The starting design is a nanobody modelled against an SCP2 domain-containing protein from Bacillales. Its CDR2 lies against a target helix, and its CDR3 reaches the neighbouring strand.

Target sequence: MEEIKKLFTEIDGALKDNPEQVKGVQAVYQFNFHEDESTVFQLVLNGENSYTTEGKKESPDCTLTMLKEDFLAMAKGELNGTRAFMSGRLRIKGNMGLALKLQSILATYNQTKNL

Starting binder sequence: EVQLVESGGGLVQPGRSLTLSCAASGFTVEDWLVGWYRQAPGKQRELVAAIYKSLIDYADSVKGRFTISRDNAKNSIYLQMNSLRPEDTALYYCAARDVYSDDYKRYWGQGTQVTVSS

Co-folded model of the target and the binder:
Amino acid sequence: MEEIKKLFTEIDGALKDNPEQVKGVQAVYQFNFHEDESTVFQLVLNGENSYTTEGKKESPDCTLTMLKEDFLAMAKGELNGTRAFMSGRLRIKGNMGLALKLQSILATYNQTKNL
Amino acid sequence: EVQLVESGGGLVQPGRSLTLSCAASGFTVEDWLVGWYRQAPGKQRELVAAIYKSLIDYADSVKGRFTISRDNAKNSIYLQMNSLRPEDTALYYCAARDVYSDDYKRYWGQGTQVTVSS
């Protein structure tokens, strides 16, 4: 759990530091984890006003459910999101197109932050 | 009741082709995540190809040689396997999942054997 919280904090900082990668993007992503149903995170993309948060703050356009280990692997670029979906490792509810674009957005930040 | 029935397996020489078929009932192949898995002796079952709406994904080892397709009128999916290699030898399973179901259950066929040998 601490690793997940740290990662969302780092993503939040990256969104503030480099908002260019999400310019013109408006989407609310919710992240659920199989290991801990009580903890949810959100990534709110709204251009320069983008942020991450713990808990449900906005109505999500899509909800992604996976293992914590798989989320960390996806954030590092070690697990392809489309392949994870097609194999059943990643469950998506809601806007599928927005969910599948997410890994390319995060990959941009992963390149600038070698975490 | 969801049922998947594979056919088309057999013994073929390297470099030859086979087409696997999977007849589905109890759901509509157009609406579900459907695909092919394979299991070689002593190996874990692995995804070969899958199709969902306009999305298609292939294992790297078969990309360019295998083609998944869907026939909605026959409620069936197919795997065209070209340029077969001994490494493609496996029991091939048709699989399906309702991505909107609460249990996220995957359904399996019984499998059809593909053997590639000289």

Numbering is sequential along each chain and follows no antibody scheme. Binder Leu33, Ala50, Tyr52, Leu55 and Asp57 surround target Met86, while binder Asp57 and Asp60 form salt bridges with target Arg83. In CDR3, Ser101 and Asp102 make backbone hydrogen bonds to target Arg91. All structures and binding effects described here come from computation, not experiment. Each mutation is made in the best binder so far, called the template.

## Variant 1: Tyr52 to Arg

Tyr52, in CDR2, rests against target Phe85, Met86 and Met96. The Arg variant is predicted to engage the target far less strongly than the template does. No reliable pose emerges, plausibly because a charged group suits this hydrophobic patch poorly.

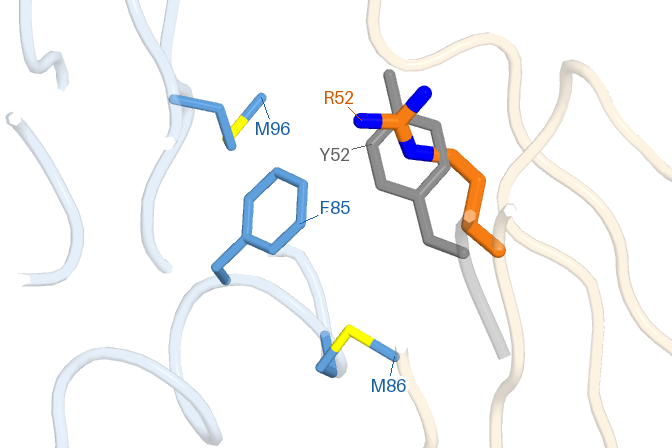
Tyr52 to Arg, overlaid on the template pose, with the old side chain gray, the new one orange, and target Phe85, Met86 and Met96 blue. These views use one predicted model apiece and draw its polar contacts as dashes; some don't hold up in repeat predictions, and the text doesn't count them.

## Variant 2: Leu33 to Ile

Leu33, in CDR1, contacts target Met86. Assessed computationally, the Ile variant binds more strongly and becomes the template. Ile33 also reaches target Phe85, suggesting that its branching fits the patch better. Binder Tyr104 gains a hydrogen bond to the backbone of target Ile92, while binder Ser101 and Arg106 lose theirs to target Arg91 and Ser87, respectively.

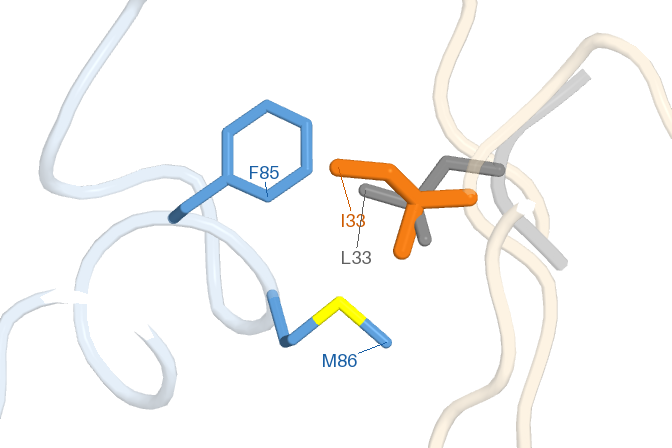
Leu33 to Ile, with target Phe85 and Met86.

## Variant 3: Asp57 to Gly

Asp57, in CDR2, lies against target Met86 and Arg83, forming a salt bridge with the latter. For binding, Asp57 to Gly is predicted to be detrimental. Gly57 only grazes Met86. Losing the side chain apparently outweighs new hydrogen bonds from binder Arg97 to the target backbone at Phe85 and Met86.

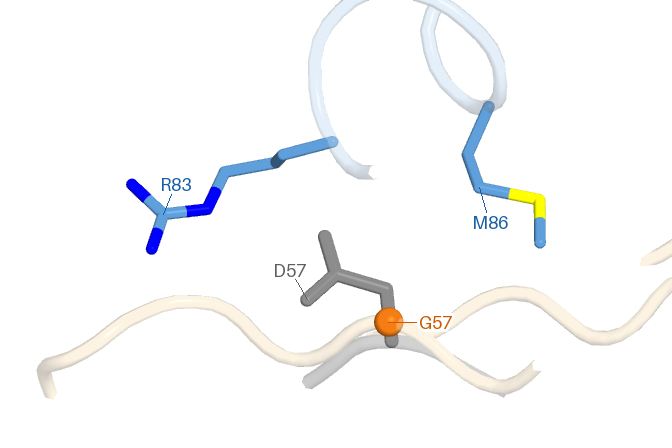
Asp57 to Gly, with target Arg83 and Met86.

## Variant 4: Tyr104 to Gln

Tyr104, in CDR3, packs against target Arg91 and hydrogen-bonds to the target backbone at Ile92. In the model, Tyr104 to Gln disfavors complex formation. Gln104 keeps the Arg91 contact but loses the Ile92 bond. Although binder Arg97 and Ser101 gain hydrogen bonds, a flexible amide seems a poor substitute for a hydroxyl on a rigid ring.

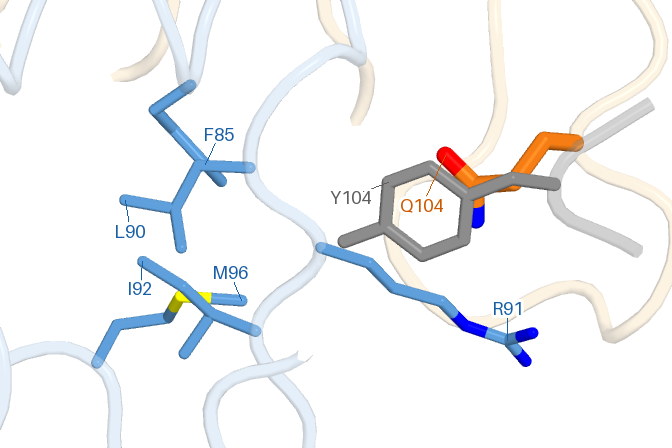
Tyr104 to Gln, with target Phe85, Arg91 and Ile92.

## Variant 5: Arg97 to Leu

Arg97, in CDR3, sits against target Gly88, a loop residue. Relative to the template, Arg97 to Leu is expected to benefit binding, and it is carried forward. Leu97 only brushes target Met86, Ser87 and Gly88, so the gain may be indirect. Binder Tyr104 now meets target Phe85 and binder Arg106 regains its bond to the Ser87 backbone, although binder Leu55 leaves target Leu100.

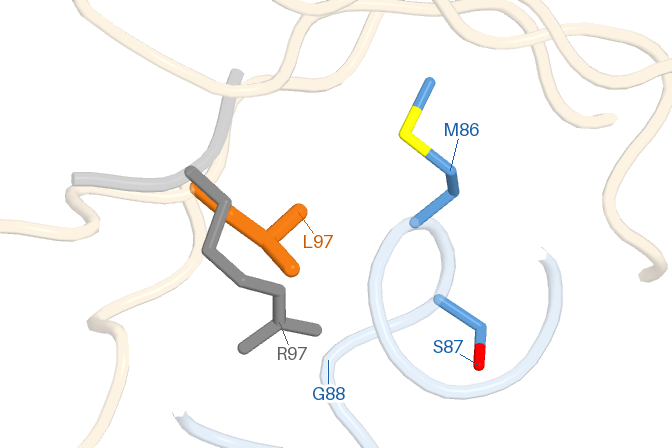
Arg97 to Leu, with target Met86, Ser87 and Gly88.

## Variant 6: Ala50 to Tyr

Ala50, in CDR2, contacts target Met86. The Tyr variant is predicted to bind far worse. It cannot be placed confidently on the target, probably because a ring overfills the space occupied by a methyl group.

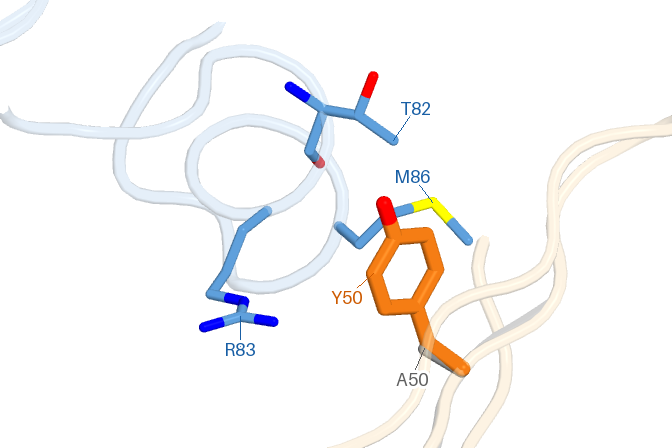
Ala50 to Tyr, overlaid on the template pose, with target Thr82, Arg83 and Met86.

## Variant 7: Ile51 to Phe

Ile51, in CDR2, makes only marginal contact with target Met86. As modelled, the Phe variant engages the target less strongly than the template does. Phe51 is similarly peripheral, and the contacts do not explain the loss.

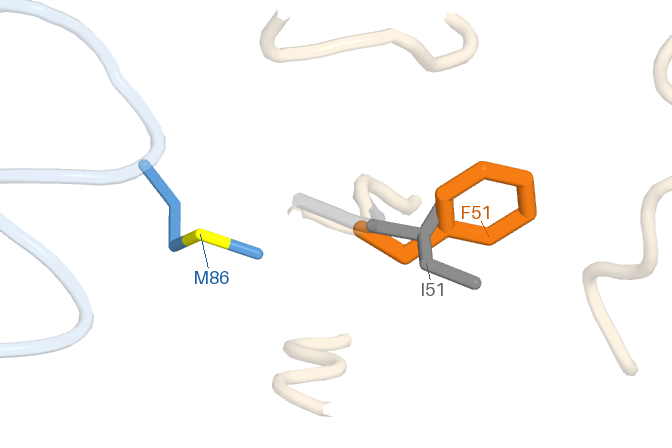
Ile51 to Phe, with target Met86.

## Variant 8: Tyr104 to Phe

Tyr104 now lies against target Phe85 and Arg91 while bonding to the target backbone at Ile92. When binding is computed, the Phe variant is weaker than the template. The ring keeps its packing but lacks the Ile92 hydrogen bond, which points to a role for the hydroxyl. A new backbone bond from binder Tyr100 to target Lys93 does not compensate.

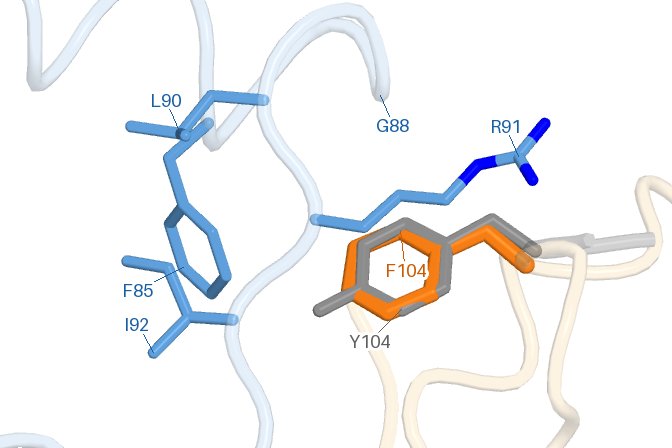
Tyr104 to Phe, with target Phe85, Arg91 and Ile92.

## Variant 9: Leu55 to Lys

Leu55, in CDR2, touches target Met86. For predicted binding, Leu55 to Lys is detrimental. Lys55 contacts target Leu100 instead, and the likely costs are the lost Met86 packing and a charge beside nonpolar residues.

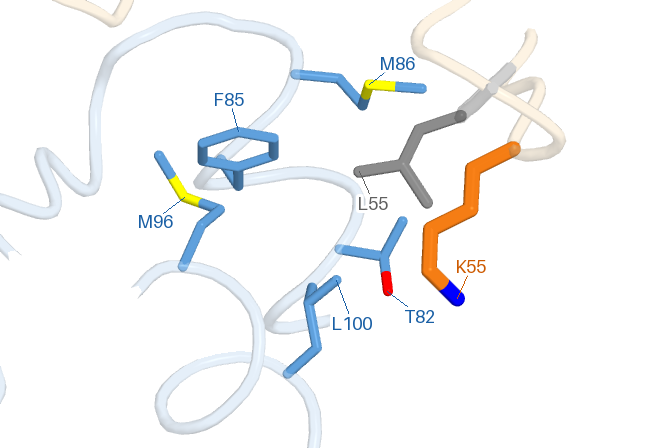
Leu55 to Lys, with target Phe85, Met86 and Leu100.

## Variant 10: Tyr52 to Arg

In the present template, which carries Ile33 and Leu97, Tyr52 contacts target Phe85 and Met86. Tyr52 to Arg is predicted to disfavor complex formation strongly. Again no dependable pose is found, suggesting that the mismatch with this nonpolar surface persists across templates.

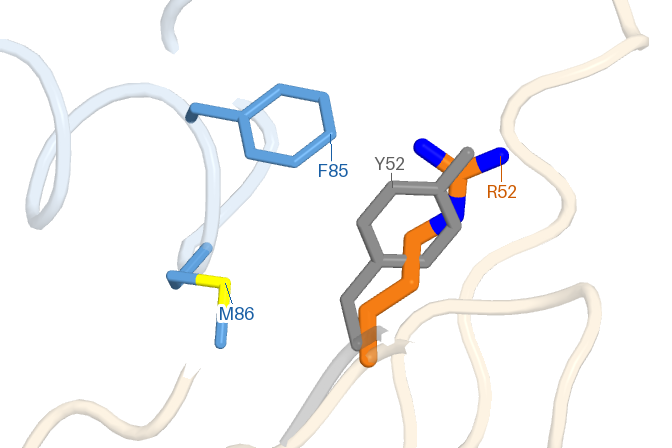
Tyr52 to Arg, overlaid on the template pose, with target Phe85 and Met86.

## Variant 11: Asp31 to Asn

Asp31, in CDR1, has no persistent contact with the target. Relative to the template, Asp31 to Asn is expected to be roughly neutral for binding, and it is not retained. Asn31 also stays clear, so the charge here probably matters little. Binder Leu55 regains contact with target Leu100 without evident benefit.

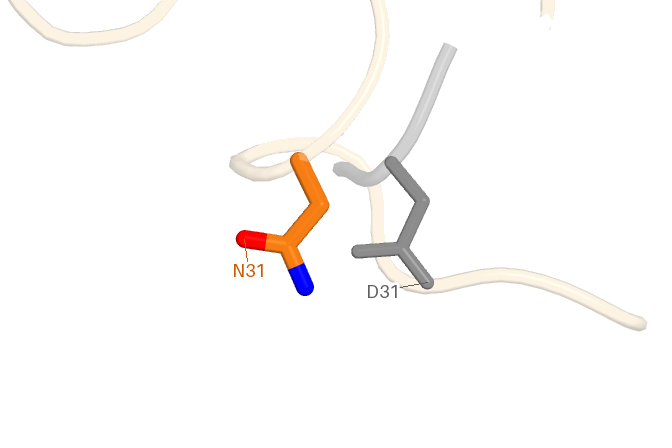
Asp31 to Asn, with no target residue near enough to draw.

## Variant 12: Tyr52 to Ala

The Tyr52 ring lies on target Phe85 and Met86. The Ala variant binds far worse in the model. Ala52 makes no lasting contact, binder Leu55 and Asp57 lose Met86, and binder Asp102 loses its salt bridge to target Lys93. New contacts through binder Tyr37, Leu47 and Leu55 do not offset this. The ring thus appears to hold the surrounding interface in place.

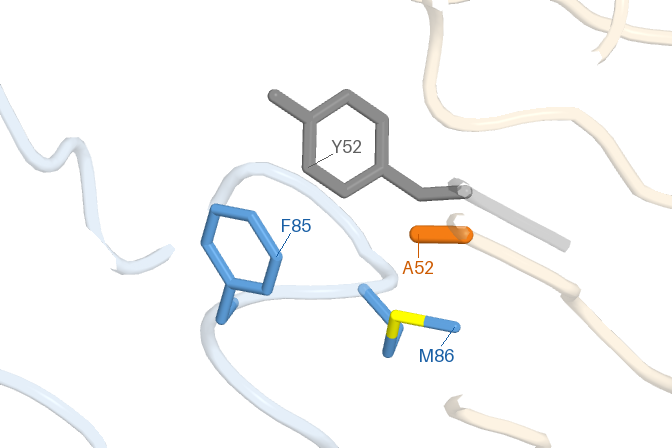
Tyr52 to Ala, with target Phe85 and Met86.

## Variant 13: Tyr104 to Asp

Tyr104 spans target Phe85, Arg91 and the Ile92 backbone. The Asp variant is predicted to engage the target far less strongly than the template does, and its placement is uncertain. Even with Arg91 nearby, a short carboxylate presumably replaces neither the ring's packing nor the hydroxyl's reach.

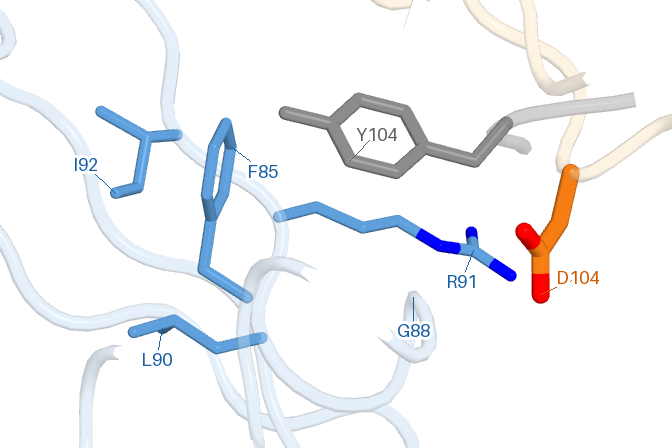
Tyr104 to Asp, overlaid on the template pose, with target Phe85, Arg91 and Ile92.

## Variant 14: Asp57 to Trp

Asp57 contacts target Arg83 and Met86 and pairs with the charge of Arg83. In the computed assessment, the Trp variant binds more strongly and becomes the template. Trp57 covers target Thr82, Arg83 and Met86, and binder Leu47 now reaches Met86. Broader packing seems to outweigh the loss of this salt bridge, along with the links from binder Tyr58 and Asp60 to Arg83.

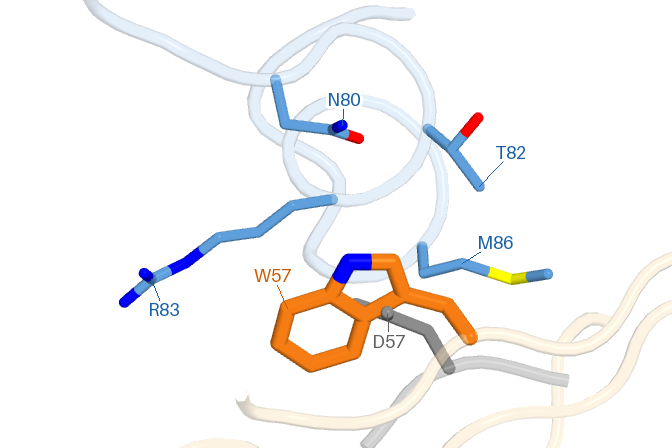
Asp57 to Trp, with target Asn80, Thr82, Arg83 and Met86.

## Variant 15: Trp57 to Tyr

Trp57 lies across target Thr82, Arg83 and Met86. For binding, Trp57 to Tyr is predicted to be about neutral, and the template keeps Trp. Tyr57 touches the same residues, suggesting that either aromatic side chain can cover this part of the helix.

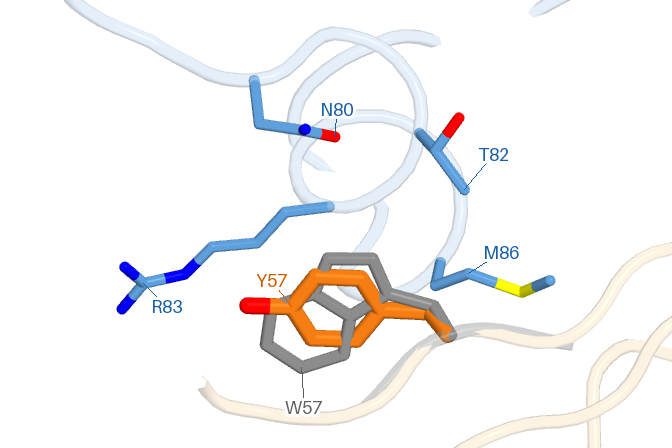
Trp57 to Tyr, with target Asn80, Thr82, Arg83 and Met86.

## Variant 16: Ala50 to Leu

Ala50 still sits against target Met86. Ala50 to Leu is expected to disfavor complex formation strongly, and it yields no convincing pose. Since Leu fares as poorly as Tyr here, bulk is the likely problem, whether aliphatic or aromatic.

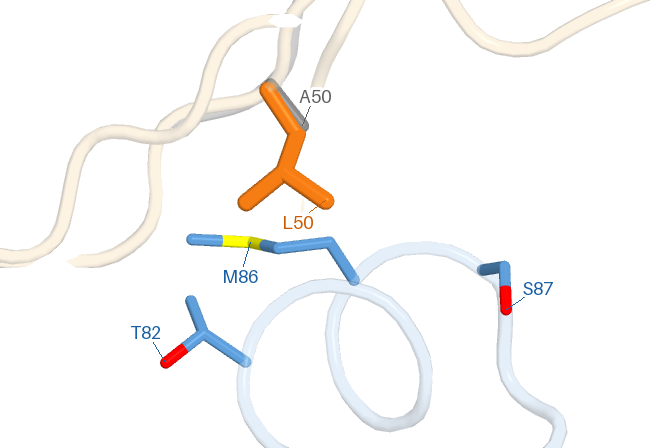
Ala50 to Leu, overlaid on the template pose, with target Thr82, Met86 and Ser87.

## Variant 17: Leu97 to Tyr

Leu97 lightly contacts target Met86, Ser87 and Gly88. The Tyr variant is predicted to bind far worse. Tyr97 only skims Gly88, and binder Tyr104 loses its hold on target Phe85 and Ile92, while binder Val99 moves onto Phe85. The new ring may shift CDR3 and unseat Tyr104.

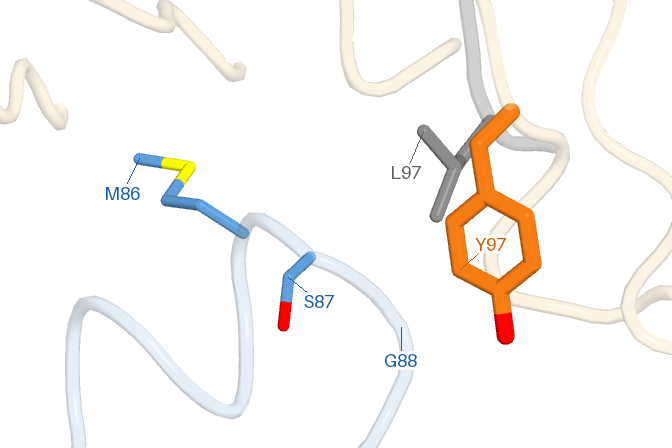
Leu97 to Tyr, with target Met86, Ser87 and Gly88.

## Variant 18: Tyr104 to Ala

Tyr104 rests on target Phe85 and Arg91 and bonds to the target backbone at Ile92. As computed, the Ala variant engages the target far less strongly than the template does. No trustworthy pose results, consistent with removing both ring and hydroxyl.

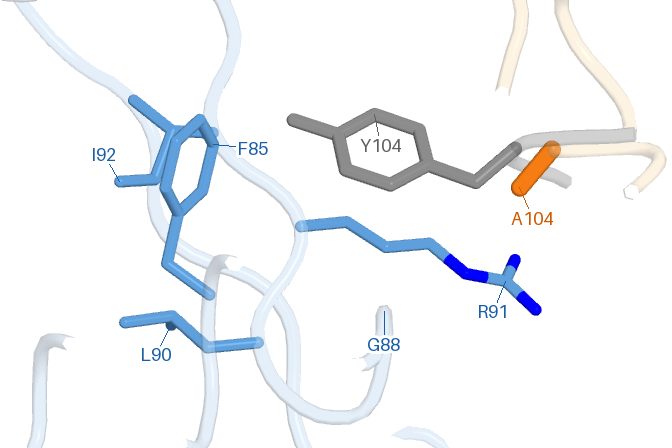
Tyr104 to Ala, overlaid on the template pose, with target Phe85, Arg91 and Ile92.

## The resulting design

The best design carries Leu33 to Ile, Asp57 to Trp and Arg97 to Leu. It is predicted to bind far better than the starting design, with moderate confidence in the modelled interface.

Final binder sequence: EVQLVESGGGLVQPGRSLTLSCAASGFTVEDWIVGWYRQAPGKQRELVAAIYKSLIWYADSVKGRFTISRDNAKNSIYLQMNSLRPEDTALYYCAALDVYSDDYKRYWGQGTQVTVSS

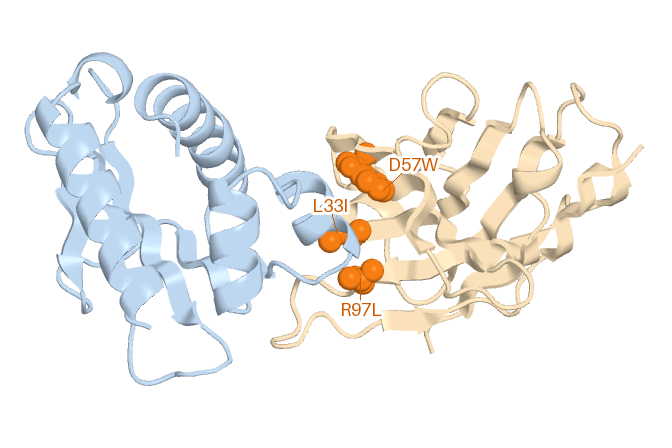
The final complex, with the target pale blue, the binder pale orange, and side chains that differ from the start as orange spheres.

The predictions favor a binder that encloses target Phe85 and Met86 in closely fitted, largely nonpolar side chains. On the binder, that means Ile at 33, a small Ala at 50, Tyr at 52, Leu at 55, and Trp or Tyr at 57, where aromatic packing is preferred to a salt bridge. Along the target strand, they favor binder Tyr104, whose ring meets target Phe85 and Arg91 and whose hydroxyl reaches the Ile92 backbone. Binder Leu97 appears to support that arrangement, and binder Asp102 pairs with target Lys93.

The predictions disfavor bulk at binder position 50, Phe at 51, Tyr at 97, positive charge at 52 or 55, cutting back the side chain at 52 or 57, and every tested replacement of Tyr104.